Biochemist: The target is a DUF2188 domain-containing protein from Variovorax: MDELVEFPHGGWSFLCSAEQLPSGEFQAVVRYRAPPGDDIRTLKIDPHAGGSRAEALERAKAMAMEWAKKRSQ

The starting antibody Fv is: VH: QVQLQQWGAGLLKPSETLSLTCAVYGGSVSDEIWSWIRQPPGKGLEWIGEINLMLFKSYNPSLKSRVTMSVDTSKNQFSLKVSSVTAADTAVYFCARPNVTTITMDVWGKGTTVTVSS VL: QSVLTQPPSASGTPGQRVSISCSGSSSNIGINSVWWYQQLPGTAPKLLIFGKNGRPSGVPDRFSGSKSGTSASLAISGLRSEDEADYYCAAFDVSTDTTVFGTGTKVTVL

Modelled complex:
């Protein structure tokens, strides 16, 4: 599995990654650590793969922020 | 607390589409992740898939080509369809709510028995 | 595919301790907690254990869970006839992004 990037945001402990597909392109993936434990759960996988690892990672962070915003409303 | 009530057609012929609905009471279908699990007679539990508040769907790979899940926010319901059923799809089907903060399925429907005739 | 392995059956006499194993992998039990469910005939599964060793309200403390490495165990101490049921472990698998259930263990009280 590709390296998970810690991304604390909006009171959540997100884990963002860019996972490489067979095409060589990257797919954004958002996971989180469930409080109070250390369990890791997959929250969202971007169905629209494309671009570089860095671009997919930024999409993952954007998706995490959107989730946190929707959850707070 | 949150309660789930489920329903759908219980007897199907091969090749038909299984369709089940789960209504959410005491909470909003938009606030959580929702899941379907099935249990063939005399067998164990099999996770079918889930849909979250961002309307992302994750399906059991062995079933994903035939499974569709959806949410109807106006009715506070979520649904499962399984196309092209065979006798292997005969099972009790449960809707459930995975708890986002505890990562558990702590609220379950009572189950719907689906039989696919031969 | 992703499934947690349990013994098909376990038994004990009233008052004894029964343990049920649950074998998984590094992508599920190895990094995540294990849930345990009790299922009486004709009913939906009932959550017994979550997190490290959490019990929902109404679940007696004679039910306890543990894990080590990629394996977990449910212990039922002070076995009672009402504990005769099927028991399933479950965990989230991060490699497949799925919830995986154990194969199930039928507990018989002798």
């Amino acid at each position: 599995m590709d390296e998970l990037v810690e991304f604390p945001h909006g009171g959540w402990s997100f884990l963002c990654s860019a996972e490489q597909l067979p095409s060589g392109e990257f797919q954004a993936v958002v996971r989180y650590r469930a409080p109070p434990g250390d369990d890791i759960r997959t929250l969202k996988i971007d169905p629209h793969a494309g671009g570089s690892r860095a671009e997919a990672l930024e999409r993952a962070k954007a998706m995490a922020m959107e989730w946190a915003k929707k959850r707070s409303q | 607390q949150v309660q789930l009530q489920q329903w759908g057609a219980g007897l199907l012929k091969p090749s038909e589409t299984l369709s089940l609905t789960c209504a959410v009471y005491g909470g909003s279908v938009s606030d959580e992740i929702w899941s379907w699990i099935r249990q063939p007679p005399g067998k164990g539990l099999e996770w079918i898939g889930e849909i979250n508040l961002m309307l992302f769907k994750s399906y059991n790979p062995s079933l994903k080509s035939r499974v569709t899940m959806s949410v109807d926010t106006s009715k506070n319901q979520f649904s499962l369809k399984v196309s092209s059923v065979t006798a292997a799809d005969t099972a009790v089907y449960f809707c459930a709510r995975p708890n986002v903060t505890t990562i558990t399925m702590d609220v379950w429907g009572k189950g719907t028995t689906v039989t696919v005739s031969s | 595919q992703s499934v947690l392995t349990q013994p098909p059956s376990a038994s004990g006499t009233p008052g004894q301790r029964v343990s049920i194993s649950c074998s998984g992998s590094s992508s599920n039990i190895g990094i995540n907690s294990v849930w345990w469910y009790q299922q009486l005939p004709g009913t939906a599964p009932k959550l017994l254990i979550f997190g490290k060793n959490g019990r929902p309200s109404g679940v007696p403390d004679r039910f306890s869970g543990s894990k080590s490495g990629t394996s977990a165990s449910l212990a039922i101490s002070g076995l009672r006839s009402e504990d005769e049921a099927d028991y399933y472990c479950a965990a989230f698998d991060v490699s497949t992004d799925t919830t995986v259930f154990g194969t199930g263990t039928k507990v018989t009280v002798l």

Structural biologist: All structures and binding effects here are computed, not measured.

Biochemist: Numbering each chain sequentially, what does light valine 94 to glutamine do?

Structural biologist: It underperforms in silico, so the start remains our reference. Light Val94 rests against target Ile40, and its backbone hydrogen-bonds to target Arg31. Glutamine only grazes them, and light Asp97 loses its salt bridge to that arginine. A compact, nonpolar side chain seems to seat this loop better.

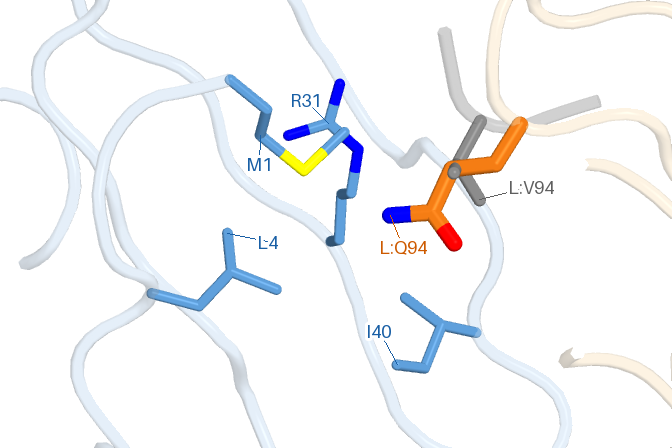
Light valine 94 (gray) to glutamine (orange), with target Met1, Leu4, Arg31 and Ile40 in blue. Throughout, dashed lines are the polar contacts of just the one model drawn; some don't hold up in repeat predictions, and the text doesn't count them.

Biochemist: What about heavy asparagine 52 to methionine with light phenylalanine 92 to tryptophan?

Structural biologist: Predicted binding is about the same, and the reference stays. Methionine keeps the contact with target Trp67 but gives up asparagine's hydrogen bond to the target Leu43 backbone. Tryptophan lies against target Arg41 and Thr42, as phenylalanine does. The substitutions could each be neutral or could offset one another.

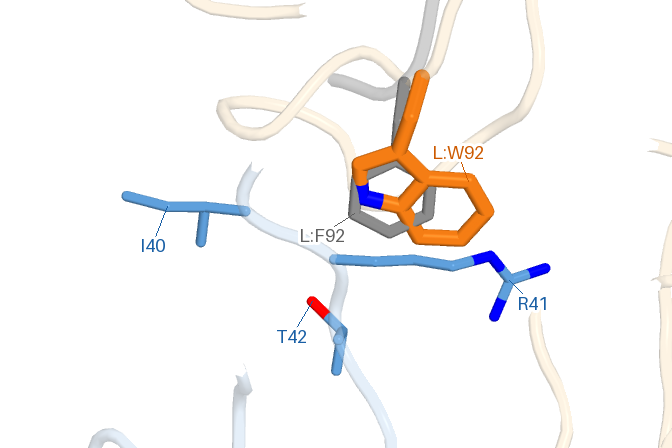
Light phenylalanine 92 to tryptophan, beside target Ile40, Arg41 and Thr42.

Biochemist: And heavy glutamate 50 to tryptophan with light aspartate 97 to tryptophan?

Structural biologist: That pair is computed to be strongly unfavorable. In the reference, heavy Glu50 forms a salt bridge with target Arg41, while light Asp97 pairs with target Arg31 and hydrogen-bonds to target Thr42. The variant cannot be placed reliably, so lost charge pairing and added bulk are only plausible causes.

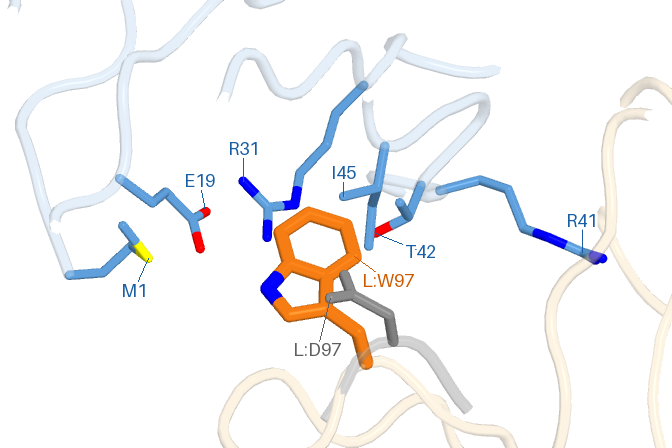
Light aspartate 97 to tryptophan, overlaid on the reference pose near target Arg31, Arg41, Thr42 and Ile45.

Biochemist: Suppose those positions change differently: heavy glutamate 50 to lysine and light aspartate 97 to serine?

Structural biologist: Predicted binding is far weaker than the reference's, again with an uncertain pose. Lysine would bring positive charge toward target Arg41, and serine cannot form a salt bridge. Both rounds suggest that at least one acid matters, without showing which.

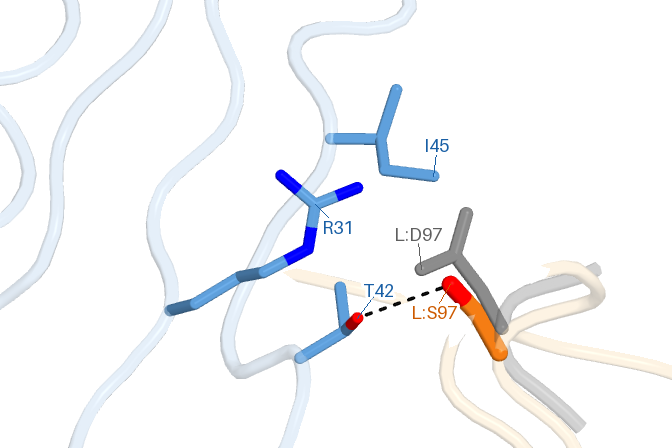
Light aspartate 97 to serine, with target Arg31, Thr42 and Ile45.

Biochemist: How does light phenylalanine 92 to tyrosine fare?

Structural biologist: It outperforms in silico and becomes the reference. This CDR-L3 ring still leans on target Arg41, and the residue now hydrogen-bonds to the backbone of target Thr42. The added hydroxyl probably explains the gain, although heavy Thr101 also picks up a hydrogen bond to target Arg71.

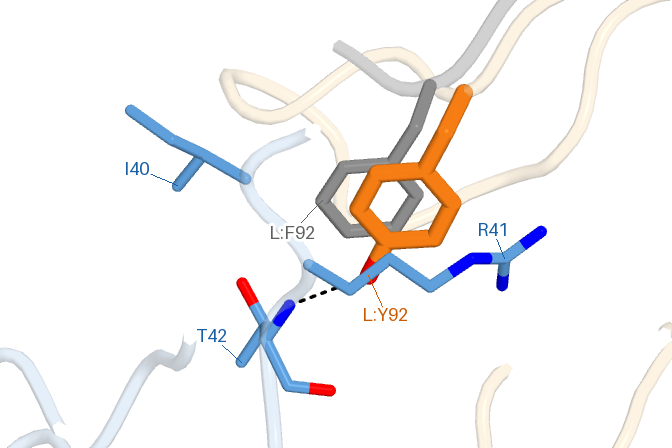
Light phenylalanine 92 to tyrosine, beside target Ile40, Arg41 and Thr42.

Biochemist: What happens with light asparagine 32 to methionine?

Structural biologist: It underperforms badly in silico. Light Asn32, in CDR-L1, sits against target Asp39 and hydrogen-bonds to the target Ile40 backbone. The variant has no trustworthy pose, but I suspect this strand needs a small polar partner, and methionine is longer and lacks the amide.

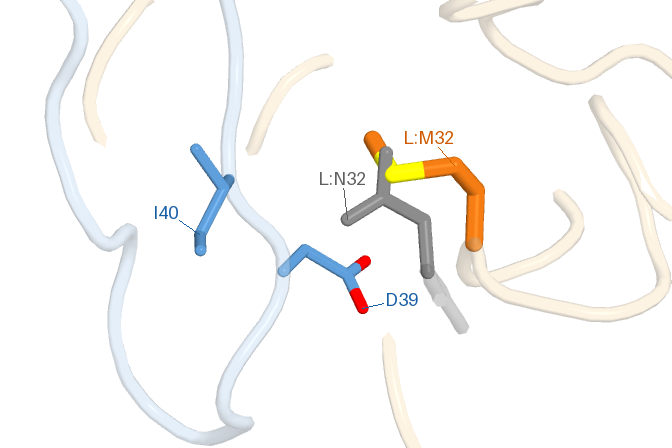
Light asparagine 32 to methionine, with target Asp39 and Ile40.

Biochemist: In CDR-H3, what of heavy threonine 101 to glutamate plus heavy isoleucine 103 to proline?

Structural biologist: Predicted binding is stronger, and both join the reference. Threonine touches target Trp12 and hydrogen-bonds to target Arg71, whereas glutamate makes a salt bridge with that arginine. Proline trades isoleucine's contact with target Pro36 for target Ala34, Asp39 and Arg41, and heavy Val100 gains contacts too. Charge pairing or a stiffer loop could be responsible; this round cannot separate them.

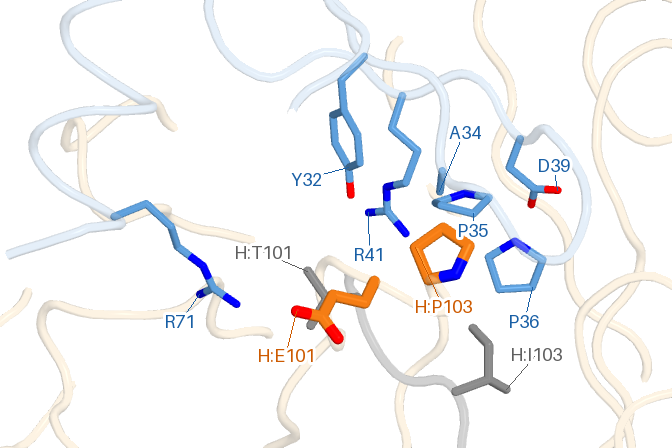
Heavy threonine 101 to glutamate and isoleucine 103 to proline, with target Ala34, Pro36, Asp39, Arg41 and Arg71.

Biochemist: And light lysine 52 to leucine?

Structural biologist: The substitution is computed to be unfavorable, so lysine stays. It reaches from CDR-L2 to Gly37 in a target loop, while leucine finds no lasting contact. Its positive charge may also suit nearby target Asp38 and Asp39.

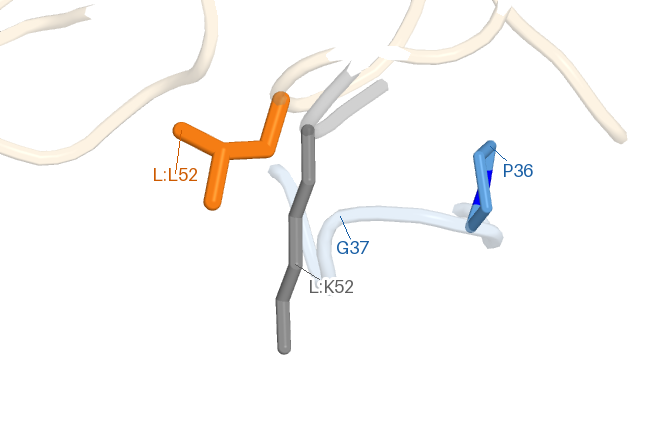
Light lysine 52 to leucine, near target Pro36 and Gly37.

Biochemist: How about heavy methionine 54 to serine with light tyrosine 92 to glutamine?

Structural biologist: Predicted binding is much weaker. Heavy Met54 spans target Lys44, on a strand, and target Glu66, Trp67 and Lys70, on a helix; serine merely brushes Lys44. Glutamine stays against target Arg41 but lacks tyrosine's bond to the target Thr42 backbone. Either loss could contribute.

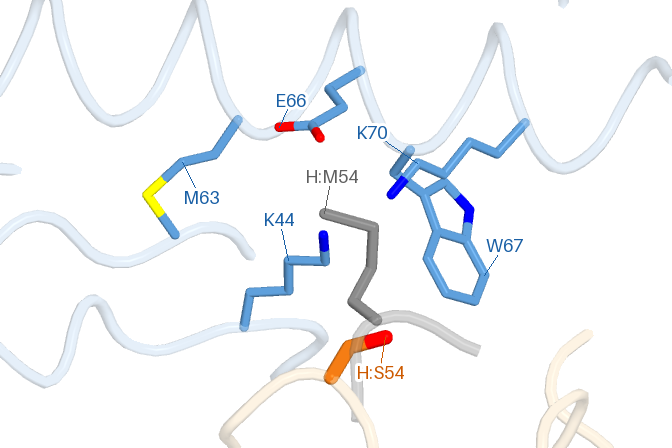
Heavy methionine 54 to serine, with target Lys44, Met63, Glu66, Trp67 and Lys70.

Biochemist: Then heavy methionine 54 to tyrosine with heavy glutamate 101 to isoleucine?

Structural biologist: Together they underperform in silico. Tyrosine meets target Leu43, Lys44 and Trp67 but leaves target Glu66 and Lys70. Isoleucine only skims target Pro35, and target Arg71 loses its salt bridges to both heavy Glu101 and heavy Glu32. That lost pairing is a likely cost, though the tyrosine may share the blame.

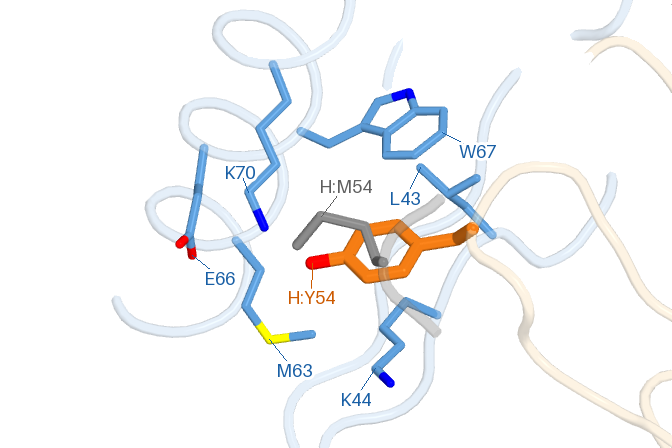
Heavy methionine 54 to tyrosine, among target Leu43, Lys44, Glu66, Trp67 and Lys70.

Biochemist: What does heavy phenylalanine 56 to valine do?

Structural biologist: It is computed to be highly unfavorable. The CDR-H2 ring lies along the target strand from Thr42 to Ile45, whereas valine reaches only target Lys44. Being hydrophobic is apparently not enough; the position seems to need a broad surface.

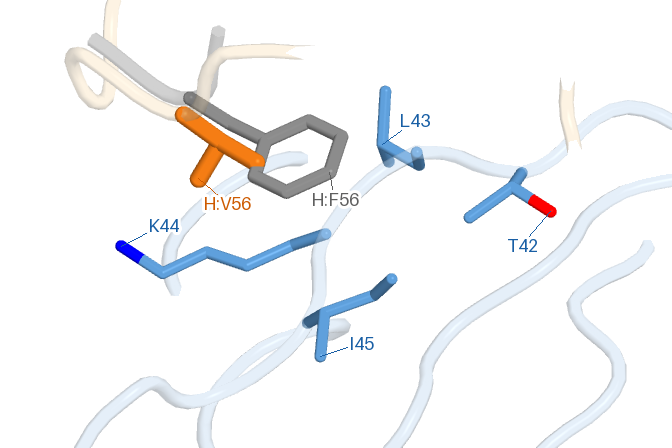
Heavy phenylalanine 56 to valine, with target Thr42, Leu43, Lys44 and Ile45.

Biochemist: And light serine 33 to glycine with light glycine 51 to serine?

Structural biologist: Predicted binding is weaker, leaving the reference unchanged. Light Gly33 keeps the backbone hydrogen bond to target Asp39 but loses the one from serine's hydroxyl, and light Ser51 makes only glancing contact with target Gly37 and Asp39. Farther away, heavy Glu32 and Val100 lose contacts, so the missing hydroxyl may be just part of the cause.

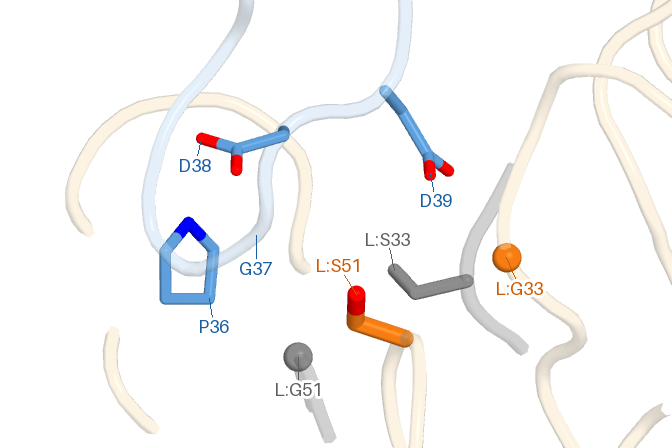
Light serine 33 to glycine and glycine 51 to serine, beside target Pro36 through Asp39.

Biochemist: What comes of heavy proline 98 to valine with light glycine 54 to lysine?

Structural biologist: The pair outperforms in silico and is carried forward as the reference. Light Lys54 reaches target Pro36, where glycine has no consistent partner. Heavy Val98, like proline, scarcely meets target Arg41, but it might let CDR-H3 settle differently: heavy Val100 now touches target Arg71, while heavy Pro103 leaves target Arg41. Heavy Met54 also gains target Met63. Neither substitution can be credited alone.

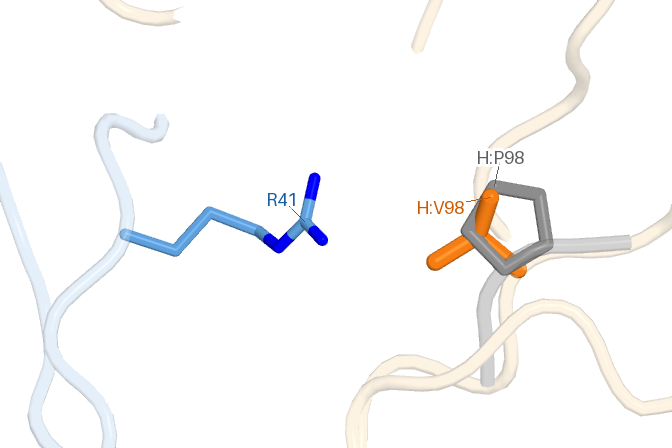
Heavy proline 98 to valine, near target Arg41.

Biochemist: What about heavy valine 98 to glutamate with light glycine 51 to tryptophan?

Structural biologist: That combination is computed to be unfavorable. Both original residues hardly reach the target, whereas glutamate forms a salt bridge with target Arg41 and tryptophan rests on target Pro36. However, heavy Val100 loses target Trp12 and Arg71, and heavy Met54 loses target Met63. The new contacts may come at the expense of fit elsewhere.

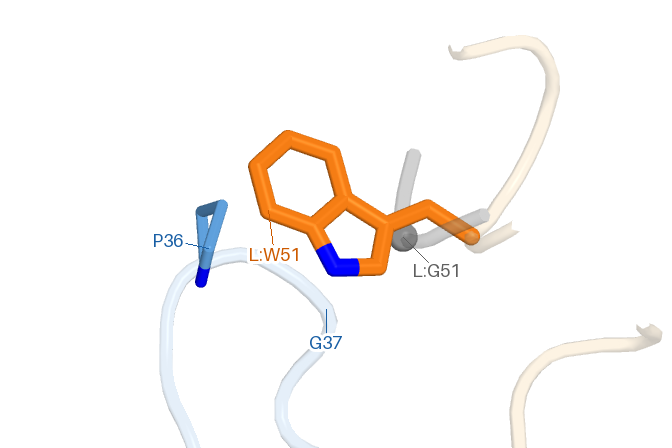
Light glycine 51 to tryptophan, with target Pro36 and Gly37.

Biochemist: And heavy proline 103 to histidine?

Structural biologist: Predicted binding is weaker, so proline stays. Histidine keeps proline's contacts with target Ala34 and Asp39, adds target Ile40 and Arg41, and hydrogen-bonds to target Tyr32. Those gains don't explain the result. The cost may lie elsewhere, since light Lys52 loses a salt bridge to target Asp38, and heavy Met54 and Val100 lose some packing.

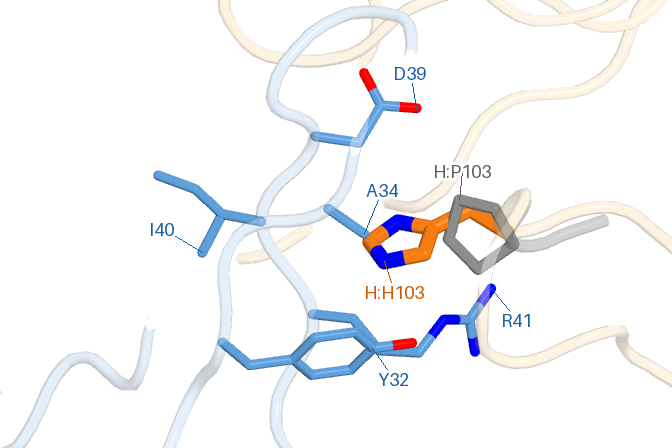
Heavy proline 103 to histidine, among target Tyr32, Ala34, Asp39, Ile40 and Arg41.

Biochemist: Which design ranks best overall?

Structural biologist: The one carrying heavy Val98, Glu101 and Pro103 with light Lys54 and Tyr92. It far outperforms the start in silico, and its interface is modelled with confidence. Its sequence is: VH: QVQLQQWGAGLLKPSETLSLTCAVYGGSVSDEIWSWIRQPPGKGLEWIGEINLMLFKSYNPSLKSRVTMSVDTSKNQFSLKVSSVTAADTAVYFCARVNVETPTMDVWGKGTTVTVSS VL: QSVLTQPPSASGTPGQRVSISCSGSSSNIGINSVWWYQQLPGTAPKLLIFGKNKRPSGVPDRFSGSKSGTSASLAISGLRSEDEADYYCAAYDVSTDTTVFGTGTKVTVL

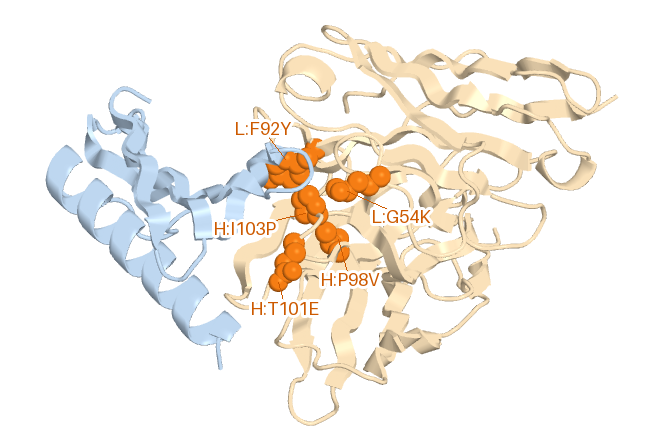
The final complex, with the target pale blue, the binder pale orange and side chains that differ from the start as orange spheres.

Biochemist: So what does this target want from a binder?

Structural biologist: The predictions favor acids facing its arginines: heavy Glu50 at target Arg41, and heavy Glu32 and Glu101 at target Arg71. Along the target strand from Asp39 to Leu43, they favor hydrogen-bonding side chains, especially light Asn32 and Tyr92, with light Ser33 and Asp97 supported only by paired substitutions. They also favor a broad aromatic at heavy 56, a long nonpolar side chain at heavy 54 bridging strand and helix, and lysines at light 52 and 54 beside target Pro36 to Asp38.

They argue against stripping out the acids, shrinking heavy Met54 or Phe56, making light Asn32 or Lys52 hydrophobic, or putting a longer polar residue at light 94. Extra local contacts are not enough, particularly when the rest of the modelled interface loosens.